Scientist: The target is a bacterial Trm112 family protein, possibly a single domain of it, and the binder is a nanobody.

Target: MSGLNPELLEILVCPDTRRSLKLADASLVERVNQFIRSGKVTNRGGQKVTEPVDGGLTPEGSGPQLFYPIREEIPVLLVEEGISLESLKD

Starting nanobody: EVQLVESGGGLVRAGGSLRLSCAASLRSISLSIQAAGWFRQDPGKEREFVAAINMDNGRTSYPDSVKGRFTISKDNARNAVYLQMNNLKPEDTAVYYCAVGVLDSVTGKLSEYWGQGTQVTVSS

Modelled complex:
């Protein structure tokens, strides 16, 4: 049974920007889920995100602020599934 | 599906060296290894991170306990990962596990797979 291992996840790079990834903290995950529940999230592929996430991976450092969903302990690392955090505004 | 074959463990005197190998067999052309690492564990204790490498750009990470003594490396053509362990100490005795993060390019899902482990024993 595979599980989420943070040391392997954190050596990965963003599929778009190639920057290192890290696990999103709980407060960021909850903020993303609040926008998802409000129907205000469209991913980079143009699809509305309607399912809450269990976690996420975000690029480190400066540059585009992206969020790659983790659901049921499985990250999805496709550019089109990424959520722009800069687009999450009230 | 992914299968991992670990090798290279054994008994070595303190100060000696061992090289561990981990070869992956990927059942589909859509699968690729994105990250790999080595972990170790004594019976009854928590698993300890030993080394990780990004299979694309070669970036590595080590805890202080092995930094300078252990080197992780890769061979993308063989889907293989290696751990060179130098200046071994008795406290390095453990079962060493290879782990890989595999991306399915069709689904975008990243899954983690583990080897069965290889014993490393360092005697004084």
């Amino acid at each position: 049974m595979s599980g989420l291992n943070p040391e392997l996840l954190e050596i990965l790079v963003c599929p778009d920007t190639r920057r290192s990834l890290k696990l999103a903290d709980a407060s960021l995950v909850e903020r993303v889920n609040q926008f998802i529940r409000s129907g205000k999230v469209t991913n980079r592929g143009g699809q509305k995100v309607t399912e809450p996430v269990d976690g996420g991976l975000t690029p480190e450092g400066s540059g585009p602020q992206l969020f790659y969903p983790i659901r049921e302990e499985i990250p999805v690392l496709l550019v089109e599934e990424g959520i722009s955090l800069e687009s999450l505004k009230d | 599906e992914v299968q991992l074959v670990e090798s290279g463990g054994g008994l070595v005197r303190a100060g000696g060296s061992l090289r561990l190998s981990c070869a992956a067999s990927l059942r589909s052309i859509s699968l690729s290894i994105q990250a790999a690492g080595w972990f170790r564990q004594d019976p009854g204790k928590e698993r300890e991170f030993v080394a990780a490498i990004n299979m694309d750009n070669g970036r590595t990470s080590y805890p202080d306990s092995v930094k300078g003594r252990f080197t992780i490396s890769k061979d993308n053509a063989r889907n293989a990962v290696y751990l060179q362990m130098n200046n071994l100490k008795p406290e390095d005795t453990a079962v060493y596990y290879c782990a890989v993060g595999v991306l399915d390019s069709v689904t975008g899902k990243l899954s983690e797979y583990w080897g069965q482990g290889t014993q490393v024993t360092v005697s004084s």

Where is the site?

Colleague: It spans the target's E7–I11 helix, nearby loop residues including L4, N5, L12, R18 and S20, and the I74–L78 loop. Numbering is sequential along each chain, not by an antibody scheme. Every structure and binding effect here is computed, not measured.

Scientist: Each round alters the parent sequence, the best nanobody so far. In CDR3, G108 forms a backbone hydrogen bond with target L77. If we make G108→R, do we lose affinity?

Colleague: Yes, predicted affinity falls sharply, and no reliable complex emerges. Arginine may be too bulky this close to the target loop.

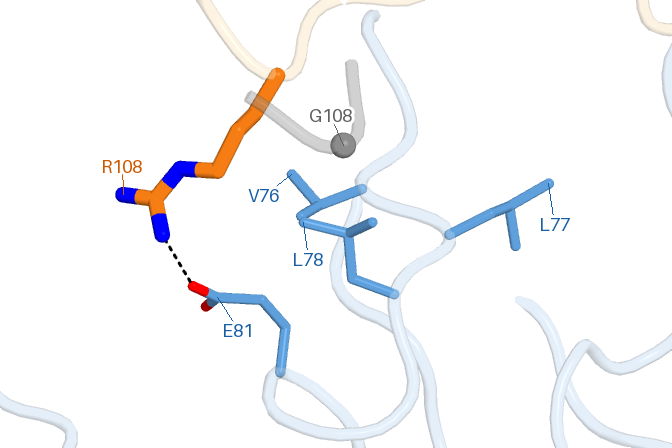
G108→R near target V76, L77, L78 and E81, with the old side chain gray, the new orange and the target blue. In every panel, a dashed line is a polar contact in that particular model; the text follows the consensus of the predictions, so the two can differ.

Scientist: In CDR2, N54 hydrogen-bonds to the backbone of target I11. Is N54→F expected to keep, gain or lose binding?

Colleague: It is likely to lose a great deal, and the binding pose becomes uncertain. Phenylalanine's side chain cannot supply that hydrogen bond, which may be why.

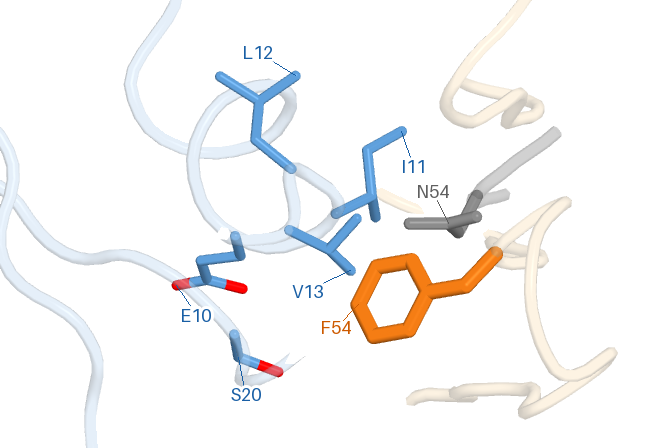
N54→F near target I11, L12 and V13.

Scientist: CDR3's L110 lies against target L12 and P75, bonding backbone to backbone with P75. Say whether L110→Y hurts or helps.

Colleague: It helps predicted binding greatly and enters the parent sequence. Tyrosine keeps those contacts and adds target L9 and L77, although the nanobody's D56 loses its salt bridge to target R18. The ring probably fills the hydrophobic space between helix and loop more completely.

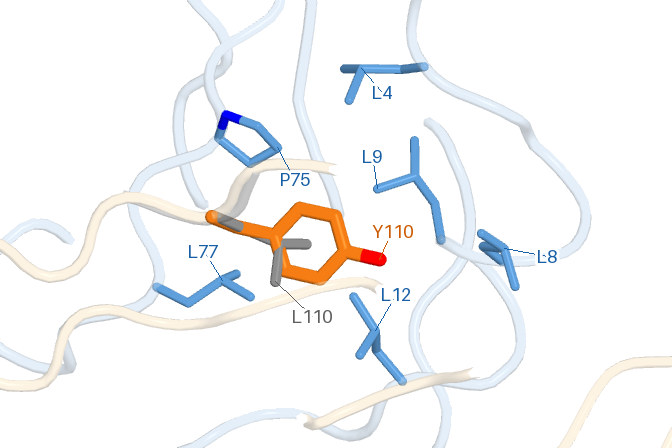
L110→Y among target L9, L12, P75 and L77.

Scientist: CDR2's N57 only grazes target V13. Does N57→V cost affinity?

Colleague: No, predicted affinity holds about level, so the parent sequence stays. Valine brushes target V13 and R18, the nanobody's N54 settles against target I11, and the D56 salt bridge returns. Apparently these changes add little overall.

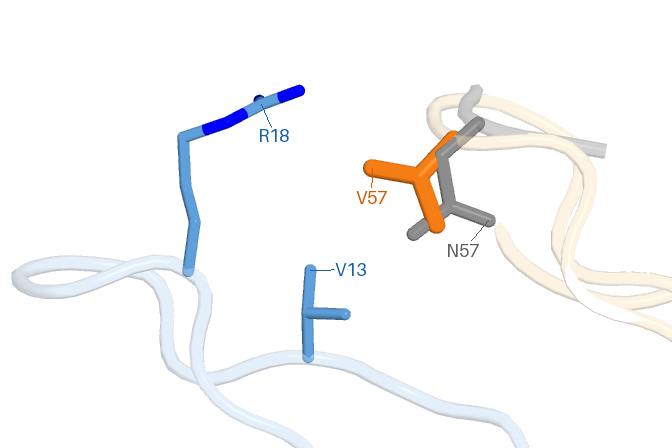
N57→V beside target V13 and R18.

Scientist: CDR3's T107 lightly touches target V76 and L78. What is expected of T107→V?

Colleague: A large loss of binding. Valine makes the same faint contacts, while the nanobody's E112 stops resting against target N5. The contacts don't readily explain so large a drop.

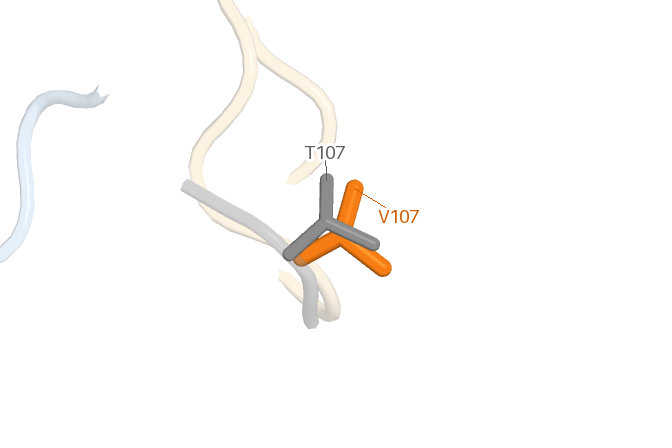
T107→V, with no target residue close enough to draw.

Scientist: In CDR2, I53 grazes target I11. R59 lies against I11 and hydrogen-bonds to target S20 and the E10 and I11 backbones. Do I53→H and R59→Y together hurt or help?

Colleague: They hurt predicted binding badly. Histidine still grazes I11 and tyrosine lies against it, but arginine's hydrogen bonds vanish. That is a plausible cause, though neither substitution is isolated.

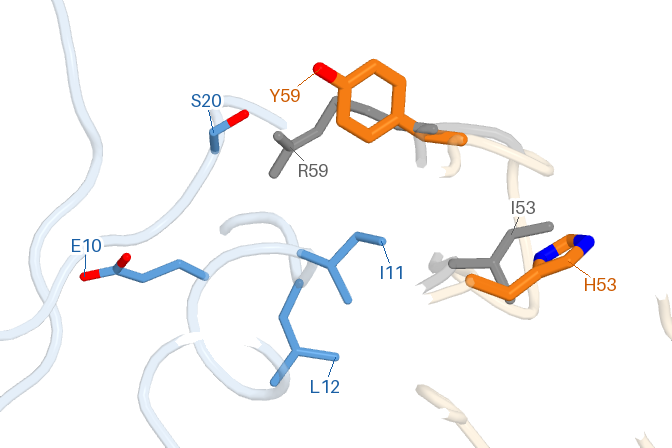
I53→H and R59→Y near target E10, I11 and S20.

Scientist: Back to N54 and its bond to the target's I11 backbone. With N54→I, do we lose affinity?

Colleague: Yes, the predicted loss is steep, with no trustworthy pose. Both aromatic and branched hydrophobic replacements fare poorly, suggesting that the polar amide matters.

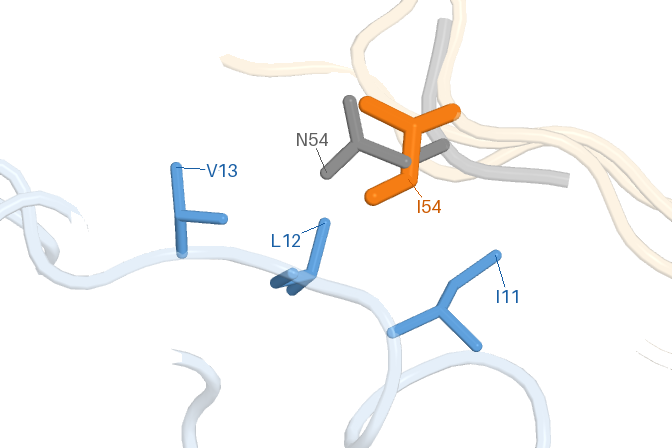
N54→I near target I11, L12 and V13.

Scientist: CDR3's E112 contacts target L4, N5 and L8, hydrogen-bonding to N5's backbone and side chain. Should E112→Q keep, gain or lose binding?

Colleague: It is likely to lose binding. Glutamine retains the packing and the bond to N5's backbone but drops the one to its side chain, despite a new bond from the nanobody's Y110 to the target's L8 backbone. A carboxylate, the stronger hydrogen-bond acceptor, probably suits N5 better.

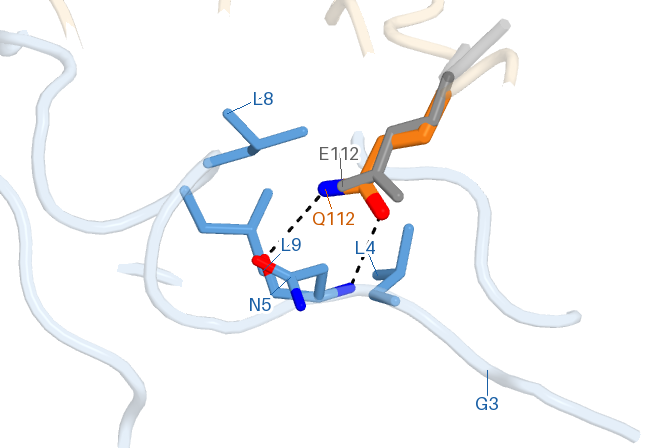
E112→Q beside target L4, N5 and L8.

Scientist: CDR3's S111 has no lasting target contact. Say whether S111→H hurts or helps.

Colleague: It helps predicted binding and joins Y110 in the parent sequence. Histidine reaches target I74, and the D56 salt bridge to target R18 reappears. That bridge also returns with N57→V without benefit, so the ring's contact is the likelier explanation.

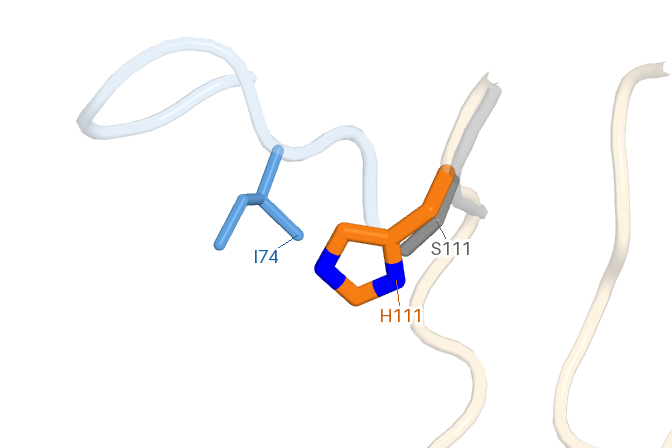
S111→H beside target I74.

Scientist: CDR1's I29 makes no steady contact with the target. Does I29→F lower affinity?

Colleague: No, predicted affinity is essentially unchanged, and we keep isoleucine. Phenylalanine also stays clear of the target, while the nanobody's W114 loses touch with target M1. Position 29 seems to lie outside the interface.

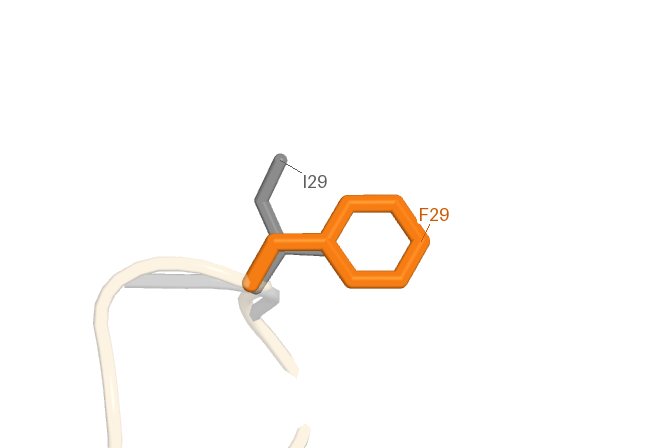
I29→F, with no target residue within drawing range.

Scientist: CDR3's L103 skims target L77, while Y110 contacts target L9, L12, P75 and L77. What is expected from L103→I with Y110→L?

Colleague: Weaker binding. Isoleucine sits more firmly against L77, but leucine at 110 gives up L9 and L77. Since this reverses the earlier gain from tyrosine, the missing ring is the main suspect.

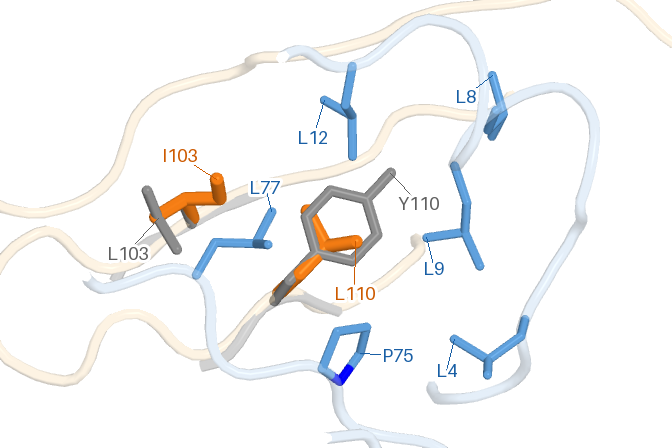
L103→I and Y110→L near target L9, L12, P75 and L77.

Scientist: Starting from those same tyrosine contacts, does Y110→T hurt or help?

Colleague: It hurts predicted binding severely. Threonine keeps the backbone bond to target P75, but its only packing partner is target L4. The nanobody's R47 and W114 also lose contacts near the target's N-terminus. Threonine is probably too short to span the hydrophobic patch.

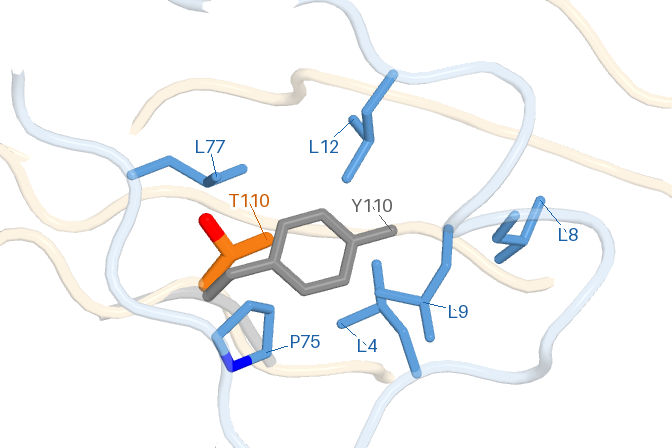
Y110→T among target L4, L9, L12, P75 and L77.

Scientist: CDR1's A35 touches target L12, and G108 has its backbone bond to target L77. If we make A35→V and G108→S, do we lose affinity?

Colleague: No, predicted affinity is roughly kept, and the parent sequence stands. Valine adds target L8 and I11, while serine keeps the backbone bond and reaches target L78. Among other shifts, the nanobody's R59 loses its bond to target E10, and Y110 leaves L77. Small side chains seem to fit both positions, with gains and losses perhaps cancelling.

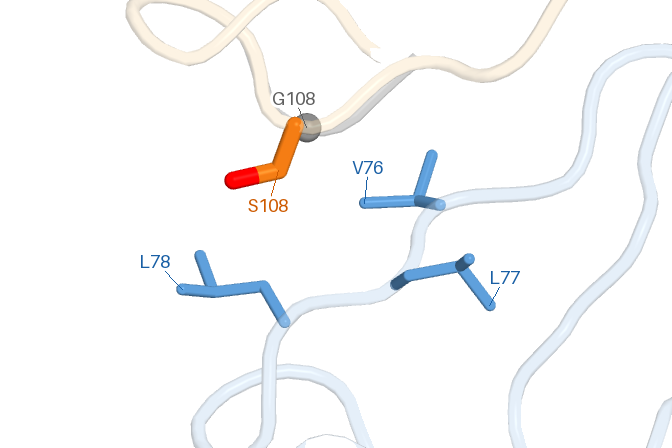
G108→S beside target V76, L77 and L78.

Scientist: CDR1's G37 just brushes target L8, as L103 does target L77. Would G37→E with L103→F be expected to keep, gain or lose binding?

Colleague: They are likely to lose heavily, with no dependable pose. A charge beside L8 could be costly, or phenylalanine could crowd the loop, but the pair leaves the cause unresolved.

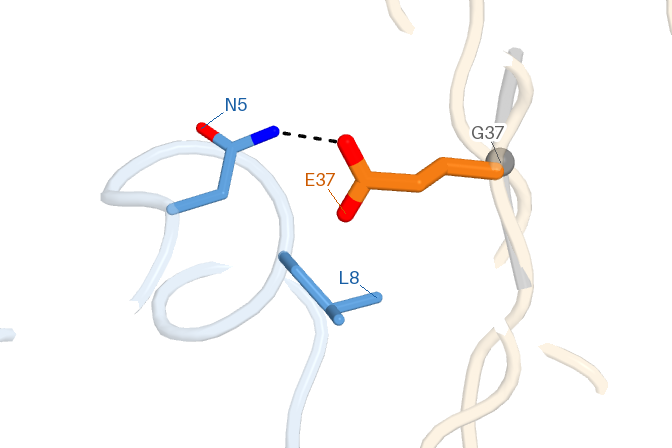
G37→E near target N5 and L8.

Scientist: In CDR3, L103 has that light contact with target L77, and V106 has no persistent contact. Say whether L103→V with V106→R hurts or helps.

Colleague: The pair helps predicted binding, and both enter the parent sequence. Valine still skims L77, arginine grazes target L78, and the nanobody's Y110 trades L77 for target L4. Its R47 and W114 lose contact with target M1. These modest shifts don't clearly explain the gain, and neither substitution can take the credit alone.

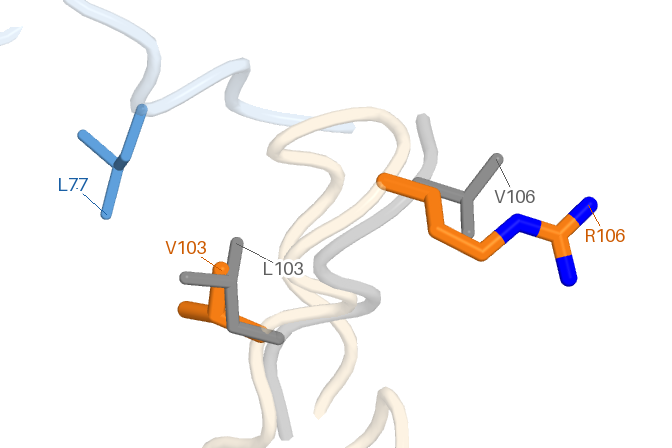
L103→V and V106→R, with target L77.

Scientist: A35 now rests against target L8 and L12, and R59 bonds to target E10, I11 and S20. Do A35→R and R59→W cost affinity?

Colleague: Yes, predicted affinity drops steeply, and no convincing complex forms. Either could be responsible: arginine puts bulk and charge among leucines, while tryptophan cannot reproduce R59's hydrogen-bond network.

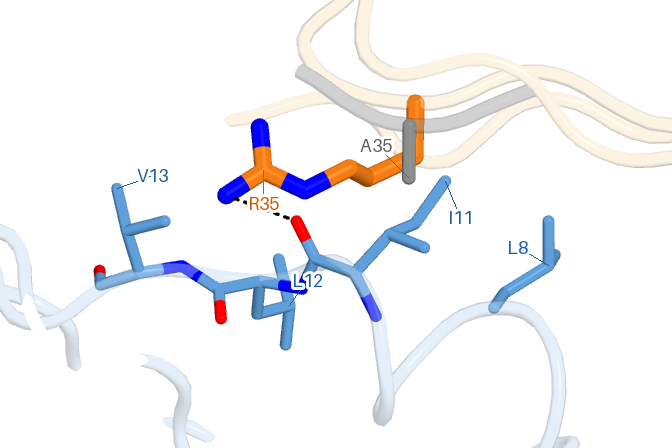
A35→R near target L8, I11 and L12.

Scientist: CDR3's G101 has no stable target contact, while Y110 touches target L4, L9, L12 and P75. What is expected from G101→L with Y110→L?

Colleague: Much weaker binding. L101 reaches target L8, L9 and L12, while L110 touches P75 and L77 and keeps its backbone bond. Two leucines apparently don't substitute for the ring, although losing glycine might also strain CDR3.

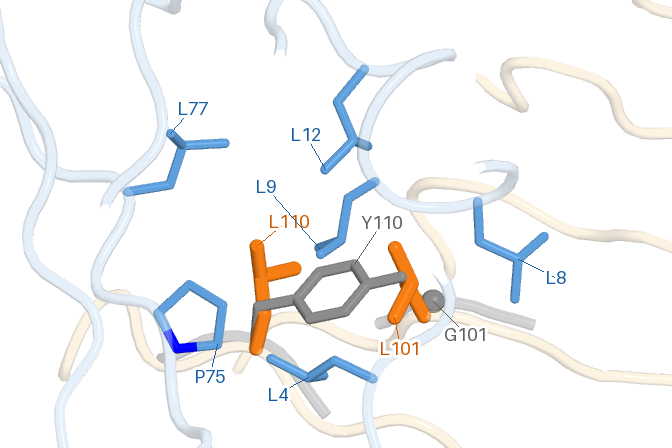
G101→L and Y110→L among target L8, L9, L12, P75 and L77.

Scientist: With tyrosine making those same contacts, does Y110→Q hurt or help?

Colleague: It hurts predicted binding greatly. Glutamine retains only target P75, backbone bond included, and the nanobody's E112 loses target L4. A flexible polar side chain seems a poor match for these leucines.

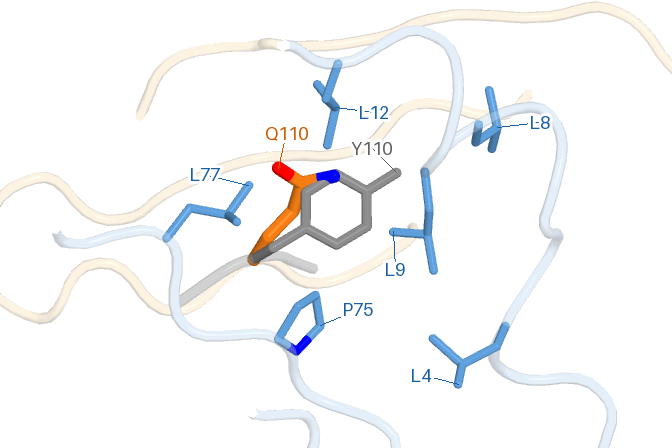
Y110→Q among target L4, L9, L12 and P75.

Scientist: CDR2's S61 makes glancing contact with target I11. If we make S61→H, do we lose affinity?

Colleague: No, predicted affinity stays about the same, and serine remains. Histidine also just brushes I11, suggesting a tolerant position at the rim.

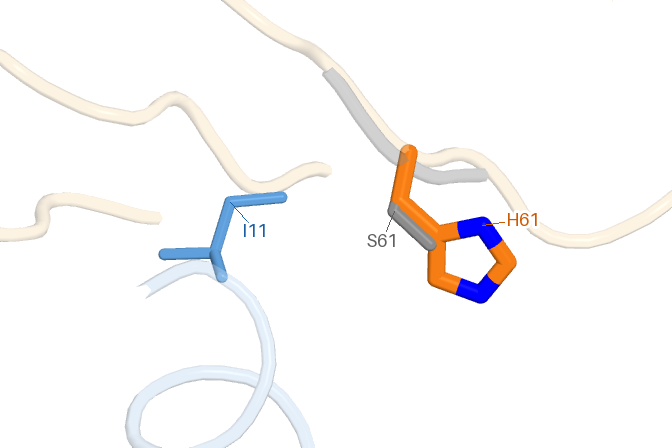
S61→H beside target I11.

Scientist: Which design comes out best overall?

Colleague: The one carrying L103→V, V106→R, L110→Y and S111→H. Its predicted binding is far better than the start's, and its interface is modelled with confidence.

Final nanobody: EVQLVESGGGLVRAGGSLRLSCAASLRSISLSIQAAGWFRQDPGKEREFVAAINMDNGRTSYPDSVKGRFTISKDNARNAVYLQMNNLKPEDTAVYYCAVGVVDSRTGKYHEYWGQGTQVTVSS

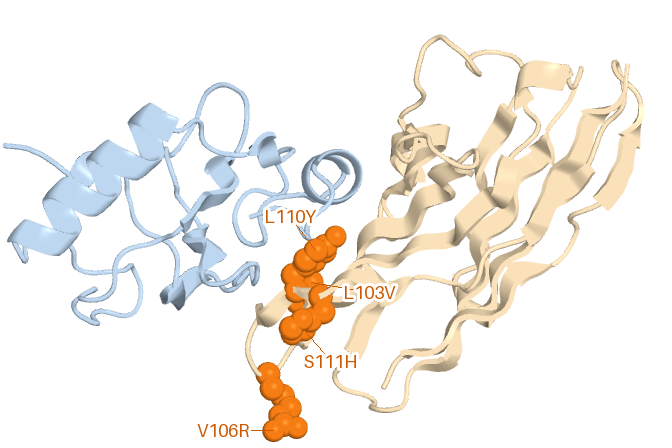
The whole final complex, with the target pale blue, the nanobody pale orange and side chains differing from the start as orange spheres.

Scientist: So what does this target want from a binder?

Colleague: The predictions favor a large aromatic side chain at nanobody position 110, covering target L4, L9, L12 and P75. Tyrosine outperforms leucine, threonine and glutamine there. Backbone bonds from positions 108 and 110 hold the target's L77 and P75, while K109 and H111 meet its I74. The nanobody's F39 and F49 lie against target L8 and E7, respectively, though neither is varied.

Around that hydrophobic core, the predictions favor specific polar partners: N54 for the target's I11 backbone, E112 for its N5, and probably R59 for its E10, I11 and S20. They also favor keeping T107 and pairing V103 with R106, for reasons that remain unclear.

They argue against hydrophobic replacements at 54, glutamine at 112 and arginine at 108, and, less certainly, against bulky or charged residues at 35 and 37. The substitutions at 29, 57 and 61 make little predicted difference.